# Side-chain substitutions in a nanobody against an AlpA family regulator

The site on this AlpA family transcriptional regulator from Victivallis posed a problem of mixed chemistry. Its largely helical surface placed aromatic and aliphatic side chains beside charged and polar ones, so a binder had to cover nonpolar patches without burying polar groups unpaired. All structures and binding effects here were model predictions, and experiments might show otherwise.

Target sequence: MIQPKTLDTLIQLATPLVACGALEQSELDELKVAVRQSKEDEGPKFPRLVRIQEAADYLGVSKKAIHDYIKDGKLKRIKFGHRSARITADSIAQFLQDSQK

Starting nanobody sequence: QVQLVESGGGLVQAGGSLTLSCVASGRTSSTKVMGWFRQAPGKEREFVAAIDGFLRSTNYADSVKGRFTISRDDAKNTVYLQMNSLKPEETAVYYCAAARSPFGIRSSSAYDYWGQGTQVTVSS

Co-folded model of the target and the binder:
Amino acid sequence: MIQPKTLDTLIQLATPLVACGALEQSELDELKVAVRQSKEDEGPKFPRLVRIQEAADYLGVSKKAIHDYIKDGKLKRIKFGHRSARITADSIAQFLQDSQK
Amino acid sequence: QVQLVESGGGLVQAGGSLTLSCVASGRTSSTKVMGWFRQAPGKEREFVAAIDGFLRSTNYADSVKGRFTISRDDAKNTVYLQMNSLKPEETAVYYCAAARSPFGIRSSSAYDYWGQGTQVTVSS
């Protein structure tokens, strides 16, 4: 299968073809979508983590509310040592899906 | 304070493919979700797809799952909608929208900013 790096190279080579009229911009945009889809489909090697303050800012709530959601099992916390805690991005996504009813 | 400009609409035959683009400008850092809606003549505007850049997550209407793909290019402040296997029933004006809040993204009322729309016509 074609590697994502190869797709990136093809995009770089295709850009001047639009400038000279050998390729339509819409065709280049379709290629860019395919490349971005391929990269997104790889996914991370480990869970994506978000700081408590970032989760609070993103959801528009207080840090206390974030801690309450963790306590209630609505968000998942991962601790690193003594002072470091993070929220899994997947739990935030699930929280939003559950709230959209 | 956020401007959205759609492009890529046009005439396509049934079973064909089309890619829509939406370029955002202005105070784009305040928006958390970008989405696509569509409105056929005489019908209500309906949700098509949304993408959340913070969570890197996507959401699709059931009617388009597996055929449409939403993606984004953060460097260009651009969101794309790749539409494959198009059906005549999907003839509509497609609107790009942006929301400052991640809640309720399948409802048009959750979106604060709207583009002018781009016409997609799918011939049978």

Residues were numbered sequentially along each chain, not by an antibody scheme. Initially, the binder's Lys32 in CDR1, Asp52, Phe54 and Leu55 in CDR2, and Pro102 in CDR3 converged on target Tyr58. Binder Phe103 lay against target Leu59, Phe95, Leu96 and Ser99. Each mutant carried substitutions in the binder and was compared with the template, the best design up to that point.

## Gly104Val

Gly104 in CDR3 only grazed target Gln100. The predicted effect of Gly104Val was that binding became neither stronger nor weaker. Valine made the same marginal contact, suggesting that its added bulk found little to cover. The template was retained.

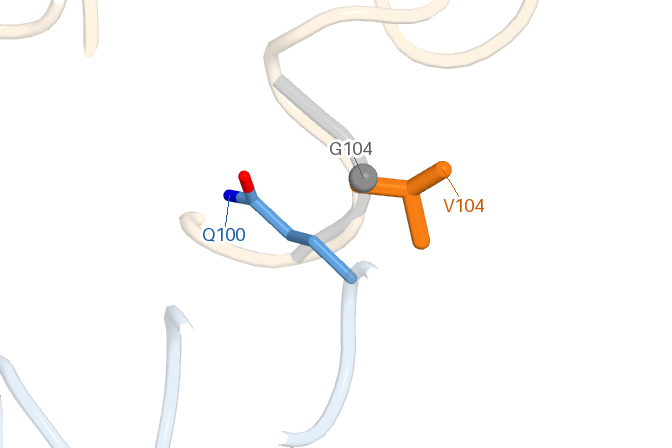
Gly104Val beside target Gln100, with the old residue in gray, the new one in orange and the target in blue. The close-ups each come from a single predicted structure, whose polar contacts are dashed; the discussion ignores those that don't recur across predictions.

## Pro102Arg and Ile105Leu

In CDR3, Pro102 rested on target Tyr58 and Leu96, while Ile105 brushed target Gln100. The pair gave a far worse predicted binder, and the template stayed. No reliable pose emerged. A long, charged arginine may have suited proline's nonpolar site poorly, although Ile105Leu could have contributed.

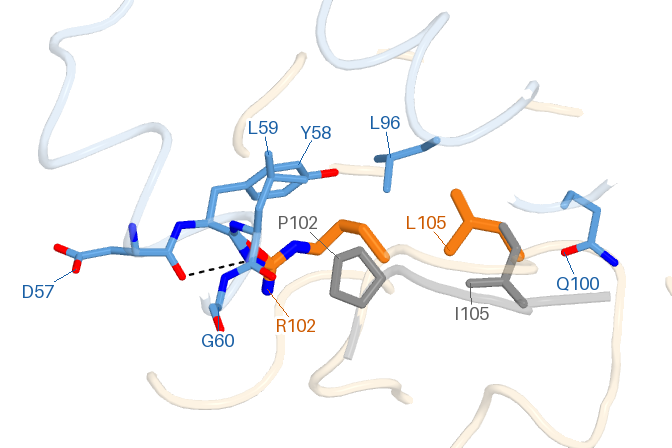
Pro102Arg and Ile105Leu with target Tyr58, Leu59, Leu96 and Gln100.

## Pro102Val

This mutant changed only the proline lying on target Tyr58 and Leu96. With Pro102Val introduced, predicted affinity held roughly steady, leaving the template in place. In a shifted pose, valine kept both contacts and reached target Leu59, and backbone hydrogen bonds linked CDR3 to target Gln100. However, binder Leu55 lost target Ala89 and Ala93, and binder Lys32 traded packing on Tyr58 for a hydrogen bond to the target's Asp57 backbone. A compact nonpolar residue appeared acceptable, with gains and losses perhaps cancelling.

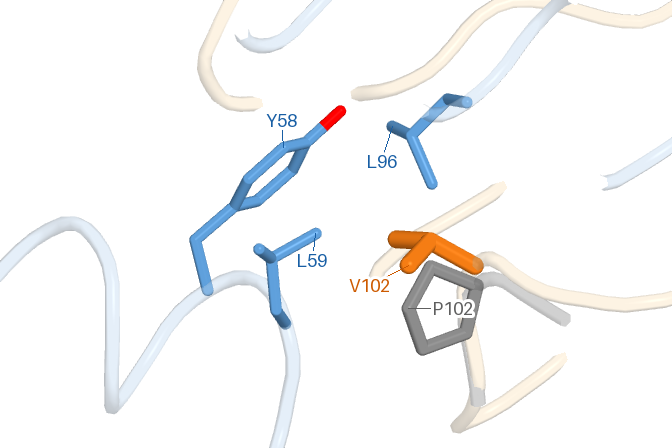
Pro102Val with target Tyr58, Leu59 and Leu96.

## Gly104Asn and Arg106Tyr

Both original CDR3 residues made only glancing contact with target Gln100. With Gly104Asn and Arg106Tyr installed, the nanobody was predicted to be a superior binder and became the template. The pose shifted and Tyr106 packed against Gln100, while Asn104 remained peripheral and binder Leu55 lost target Ala89. The aromatic ring plausibly offered the glutamine a broader surface, but neither substitution was tested alone.

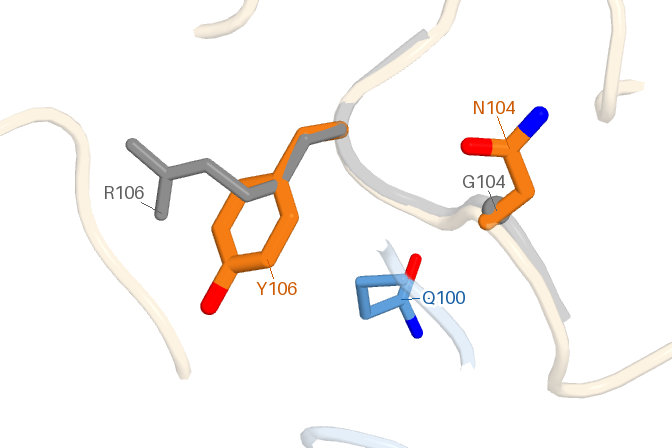
Gly104Asn and Arg106Tyr beside target Gln100.

## Asp52Val and Ile105Gln

Asp52 in CDR2 both packed against and hydrogen-bonded to target Tyr58, whereas Ile105 skimmed target Gln100. The predicted outcome for target engagement was a large loss, and the mutant was dropped. It had no dependable pose. Valine could not accept a hydrogen bond from the tyrosine, a possible cause that could not be separated from Ile105Gln.

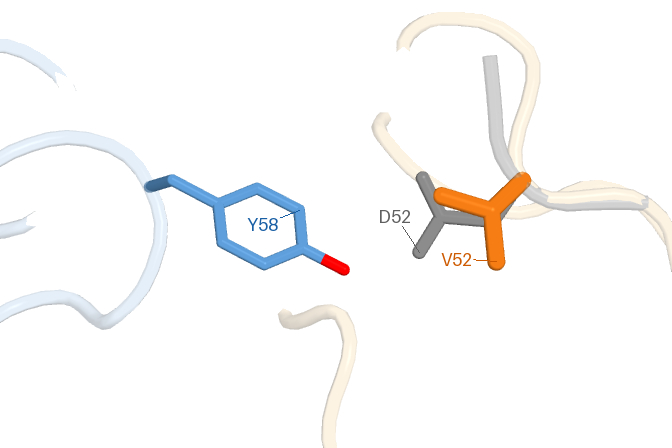
Asp52Val beside target Tyr58, with the mutant overlaid on the template's pose.

## Arg56Trp and Ile105Ser

Arg56 in CDR2 lay against target Arg48 despite their like charges, and Ile105 sat at the edge of target Gln100. The predicted effect of the pair was weaker binding, so the template stood. Trp56 packed on target Lys5 instead, Ser105 hydrogen-bonded to Gln100, and binder Leu55 regained target Ala89. These apparently favorable contacts did not explain the decline.

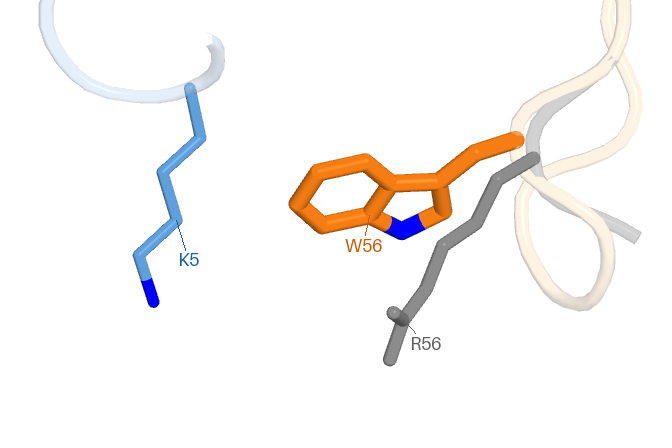
Arg56Trp with target Lys5.

## Phe54Lys and Leu55Phe

In CDR2, Phe54 covered target Val50, Glu54 and Tyr58 and made a backbone hydrogen bond to target Arg48. Leu55 contacted target Tyr58, Ile92 and Ala93. The mutant was a worse predicted binder and was not kept.

In a shifted pose, Lys54 retained the backbone bond and formed a salt bridge with Glu54 but left Val50. Phe55 added Val50 and Ala89, and binder Ser57 reached target Ala93 and Leu96. An exposed salt bridge may have been poor compensation for the ring at position 54, or the larger residue at 55 may have displaced the loop.

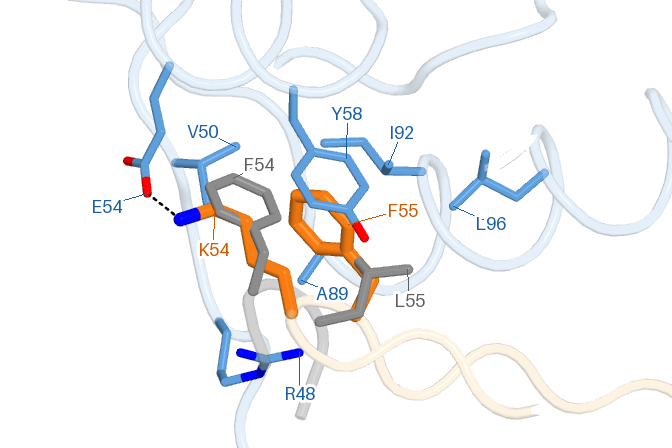
Phe54Lys and Leu55Phe with target Arg48, Val50, Glu54, Tyr58, Ala89 and Ile92.

## Arg56Trp and Asn104Ser

Arg56 adjoined target Arg48, and Asn104 lightly touched target Gln100. With both substitutions introduced, predicted affinity fell, and the template was unchanged. Trp56 packed on Arg48, Ser104 stayed marginal, and binder Pro102 gained a backbone hydrogen bond to Gln100, but binder Phe54 lost target Glu54. Both Trp56 mutants had thus declined, suggesting that removing the like charge with a bulky ring was no remedy.

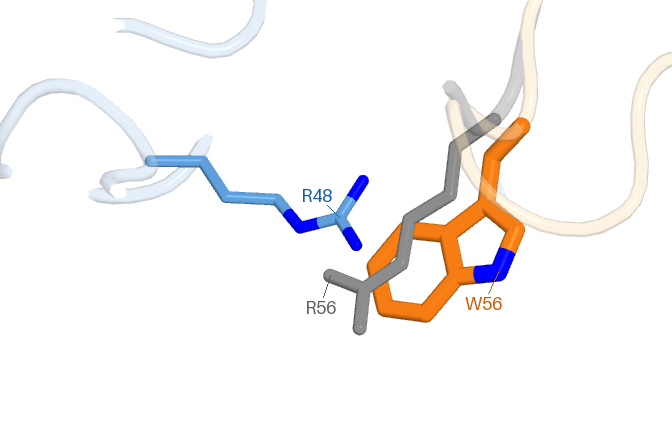
Arg56Trp with target Arg48.

## Pro102Met and Asn104Gln

Pro102 sat against target Tyr58 and Leu96, with Asn104 at the fringe of target Gln100. With these substitutions installed, the nanobody was predicted to be a far inferior binder and was discarded. No pose could be assigned confidently. Since valine had been tolerated at 102 while the arginine and methionine mutants fared badly, side-chain length may have mattered, although both carried a second substitution.

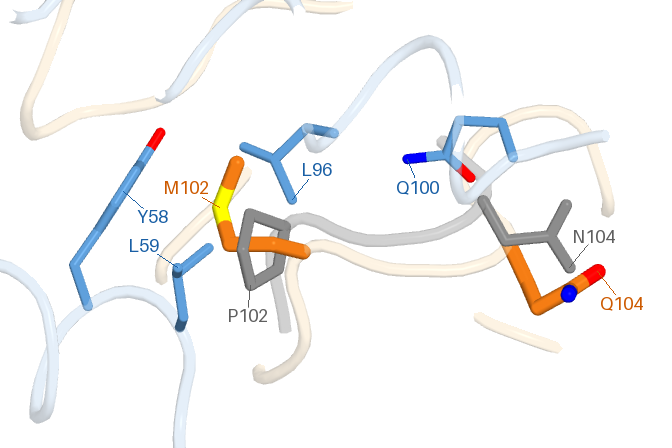
Pro102Met and Asn104Gln with target Tyr58, Leu59, Leu96 and Gln100.

## Gly53Phe and Ser57Thr

Neither original CDR2 residue had a persistent target contact. The predicted outcome for engagement was an improvement, and this mutant became the template. Phe53 still had no stable contact, and Thr57 only grazed target Ala93. The gains lay in the binder's framework, where Ser21 hydrogen-bonded to target Asp29, Tyr80 packed on that aspartate, and Arg72 made a backbone hydrogen bond to target Arg36. The effect was probably indirect, perhaps through the shape of CDR2, and could not be assigned to either substitution.

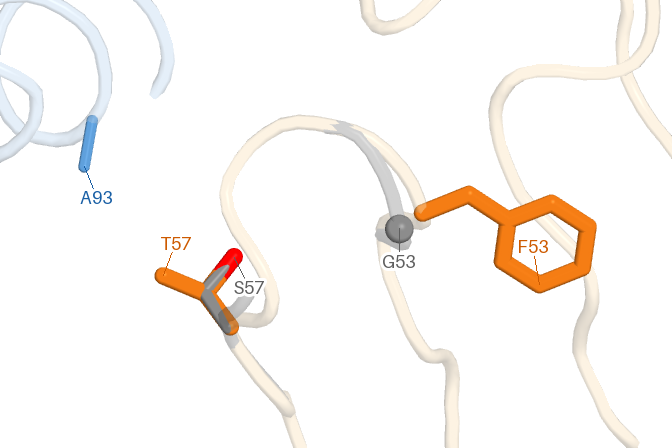
Gly53Phe and Ser57Thr with target Ala93.

## Asp52Asn and Leu55Tyr

Asp52 was hydrogen-bonded to target Tyr58, and Leu55 in this template nestled among target Tyr58, Ala89, Ile92 and Ala93. The computed effect of the pair was much weaker binding, and neither was carried forward. The mutant lacked a credible pose. Asparagine kept aspartate's size but removed its charge, while tyrosine brought bulk and a hydroxyl to a nonpolar patch. Either could have been responsible.

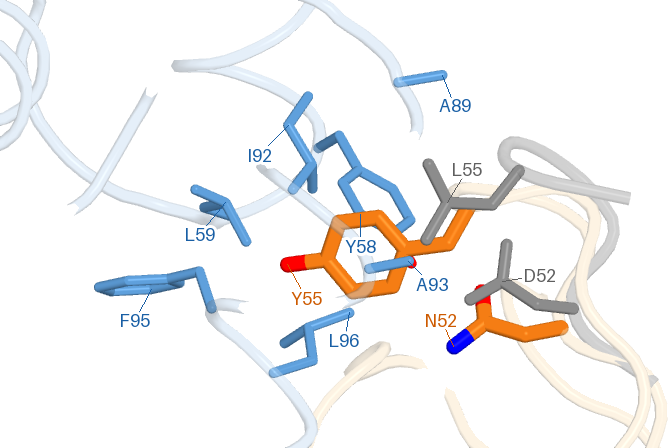
Asp52Asn and Leu55Tyr overlaid on the template's pose, with target Tyr58, Ala89, Ile92 and Ala93.

## Leu55Ile and Ile105Asn

Leu55 occupied the target patch of Tyr58, Ala89, Ile92 and Ala93, and Ile105 brushed target Gln100. The pair gave a far worse predicted binder, so the template remained. Ile55 kept the same partners and binder Arg56 packed on target Arg48, but Asn105 had no lasting contact and binder Lys32 lost a hydrogen bond to the target's Tyr58 backbone. These modest differences hardly explained so large a loss. Branching near the backbone at 55, or an altered CDR3 shape, may have contributed.

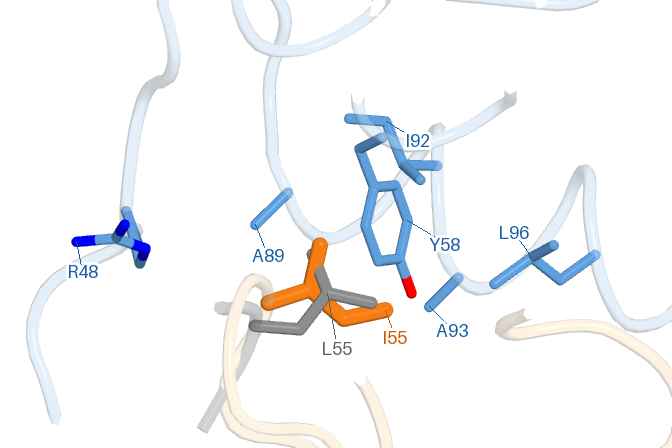
Leu55Ile with target Tyr58, Ala89, Ile92 and Ala93.

## Asp52Glu and Arg56Glu

Asp52 packed on and hydrogen-bonded to target Tyr58, while Arg56 lay near the like-charged target Arg48. With both glutamates introduced, predicted affinity fell sharply, and the mutant was set aside. Glu52 kept the hydrogen bond but lost the packing, and Glu56 formed no steady contact, even with Arg48. Position 52 may have needed aspartate's short reach as well as its charge, though the charge reversal at 56 confounded that inference.

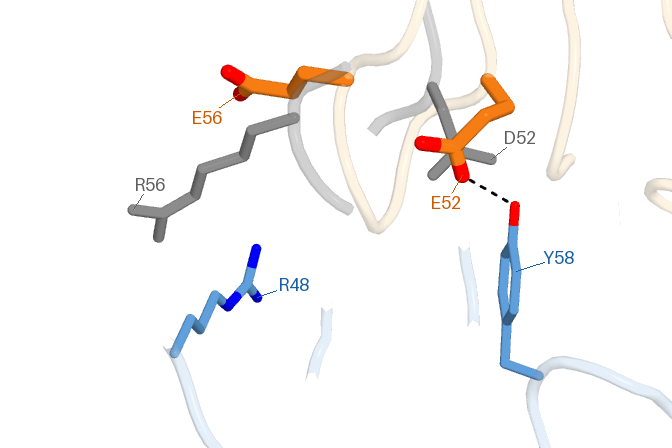
Asp52Glu and Arg56Glu with target Arg48 and Tyr58.

## Ser107Arg

Ser107 in CDR3 had no consistent contact with the target. With Ser107Arg installed, the nanobody was predicted to be a superior binder and was adopted as the template. Arg107 only skimmed target Lys101, but binder Asn104 gained a hydrogen bond to that lysine's backbone. The benefit belonged to this single substitution and may have come from repositioning CDR3, since arginine and lysine side chains would not attract each other.

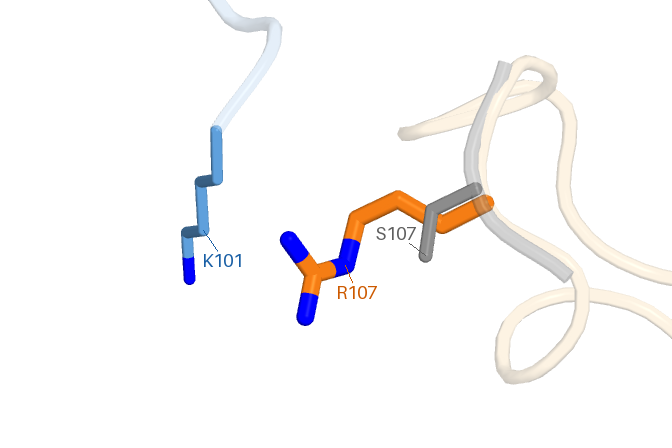
Ser107Arg beside target Lys101.

## Asp52Pro and Phe54Ile

Asp52 supplied its hydrogen bond to target Tyr58, while Phe54 covered target Val50 and Tyr58 and bonded through the backbone to target Arg48. The predicted outcome for engagement was a large loss, and the template was kept. No trustworthy pose resulted. Removing both the carboxylate and the aromatic ring, while constraining the backbone with proline, probably disrupted the fit of CDR2 around Tyr58.

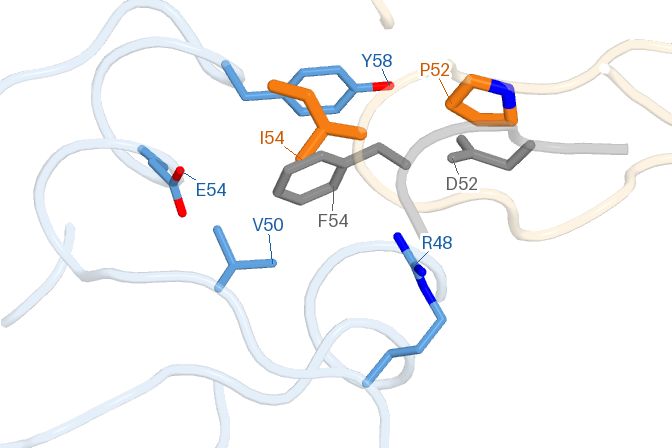
Asp52Pro and Phe54Ile with target Arg48, Val50, Glu54 and Tyr58.

## Leu55His and Asn104Gly

Leu55 lay on target Tyr58, Ala89, Ile92 and Ala93, and Asn104 packed on target Lys101 and hydrogen-bonded to its backbone. The predicted effect of the pair was far weaker binding, and it was not adopted. The pose was unresolved. Histidine brought polarity to a nonpolar patch and glycine removed the bonding amide, so both loops may have suffered.

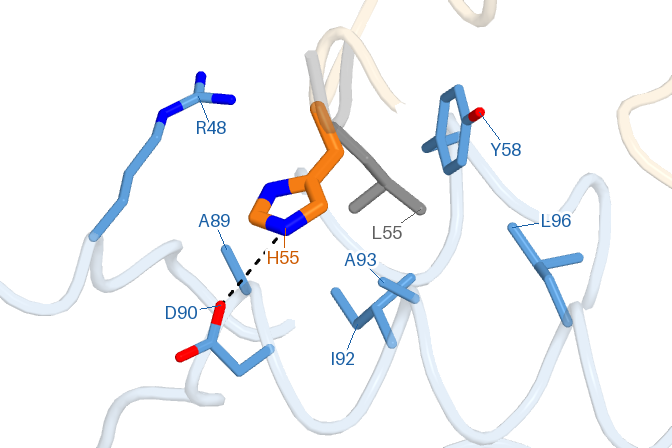
Leu55His with target Tyr58, Ala89, Ile92 and Ala93.

## The final design and what the predictions favored

The best design was the Ser107Arg mutant, which also carried Gly53Phe, Ser57Thr, Gly104Asn and Arg106Tyr. It was predicted to bind far better than the starting nanobody, with a confidently modelled interface.

Final sequence: QVQLVESGGGLVQAGGSLTLSCVASGRTSSTKVMGWFRQAPGKEREFVAAIDFFLRTTNYADSVKGRFTISRDDAKNTVYLQMNSLKPEETAVYYCAAARSPFNIYRSSAYDYWGQGTQVTVSS

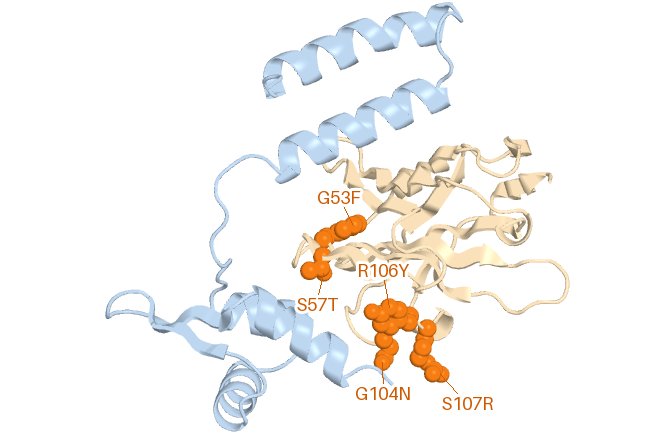
The final complex, with the target in pale blue, the binder in pale orange and side chains that differ from the start as orange spheres.

The predictions favored an intact core around target Tyr58. On the binder, this meant a short carboxylate at 52, phenylalanine at 54 over target Val50, leucine at 55 against target Ala89, Ile92 and Ala93, and a compact nonpolar residue at 102 beside target Leu96. Binder Lys32 and Phe103 completed the core but were never varied.

At the periphery, the models favored the binder's Asn104 amide at the backbone of target Lys101, supported by Arg107, and its Tyr106 ring on target Gln100, with a hydrogen bond to target Gln97. Phe53 and Thr57 together accompanied framework contact with target Asp29 and Arg36, and the final model included a salt bridge from binder Asp73 to that arginine.

The predictions argued against long side chains at 102 and against replacing binder Asp52, Phe54, Leu55, Arg56 or Ile105, although all of that evidence came from paired substitutions. An added hydrogen bond, a new salt bridge or the removal of a like charge did not by itself signal better predicted binding.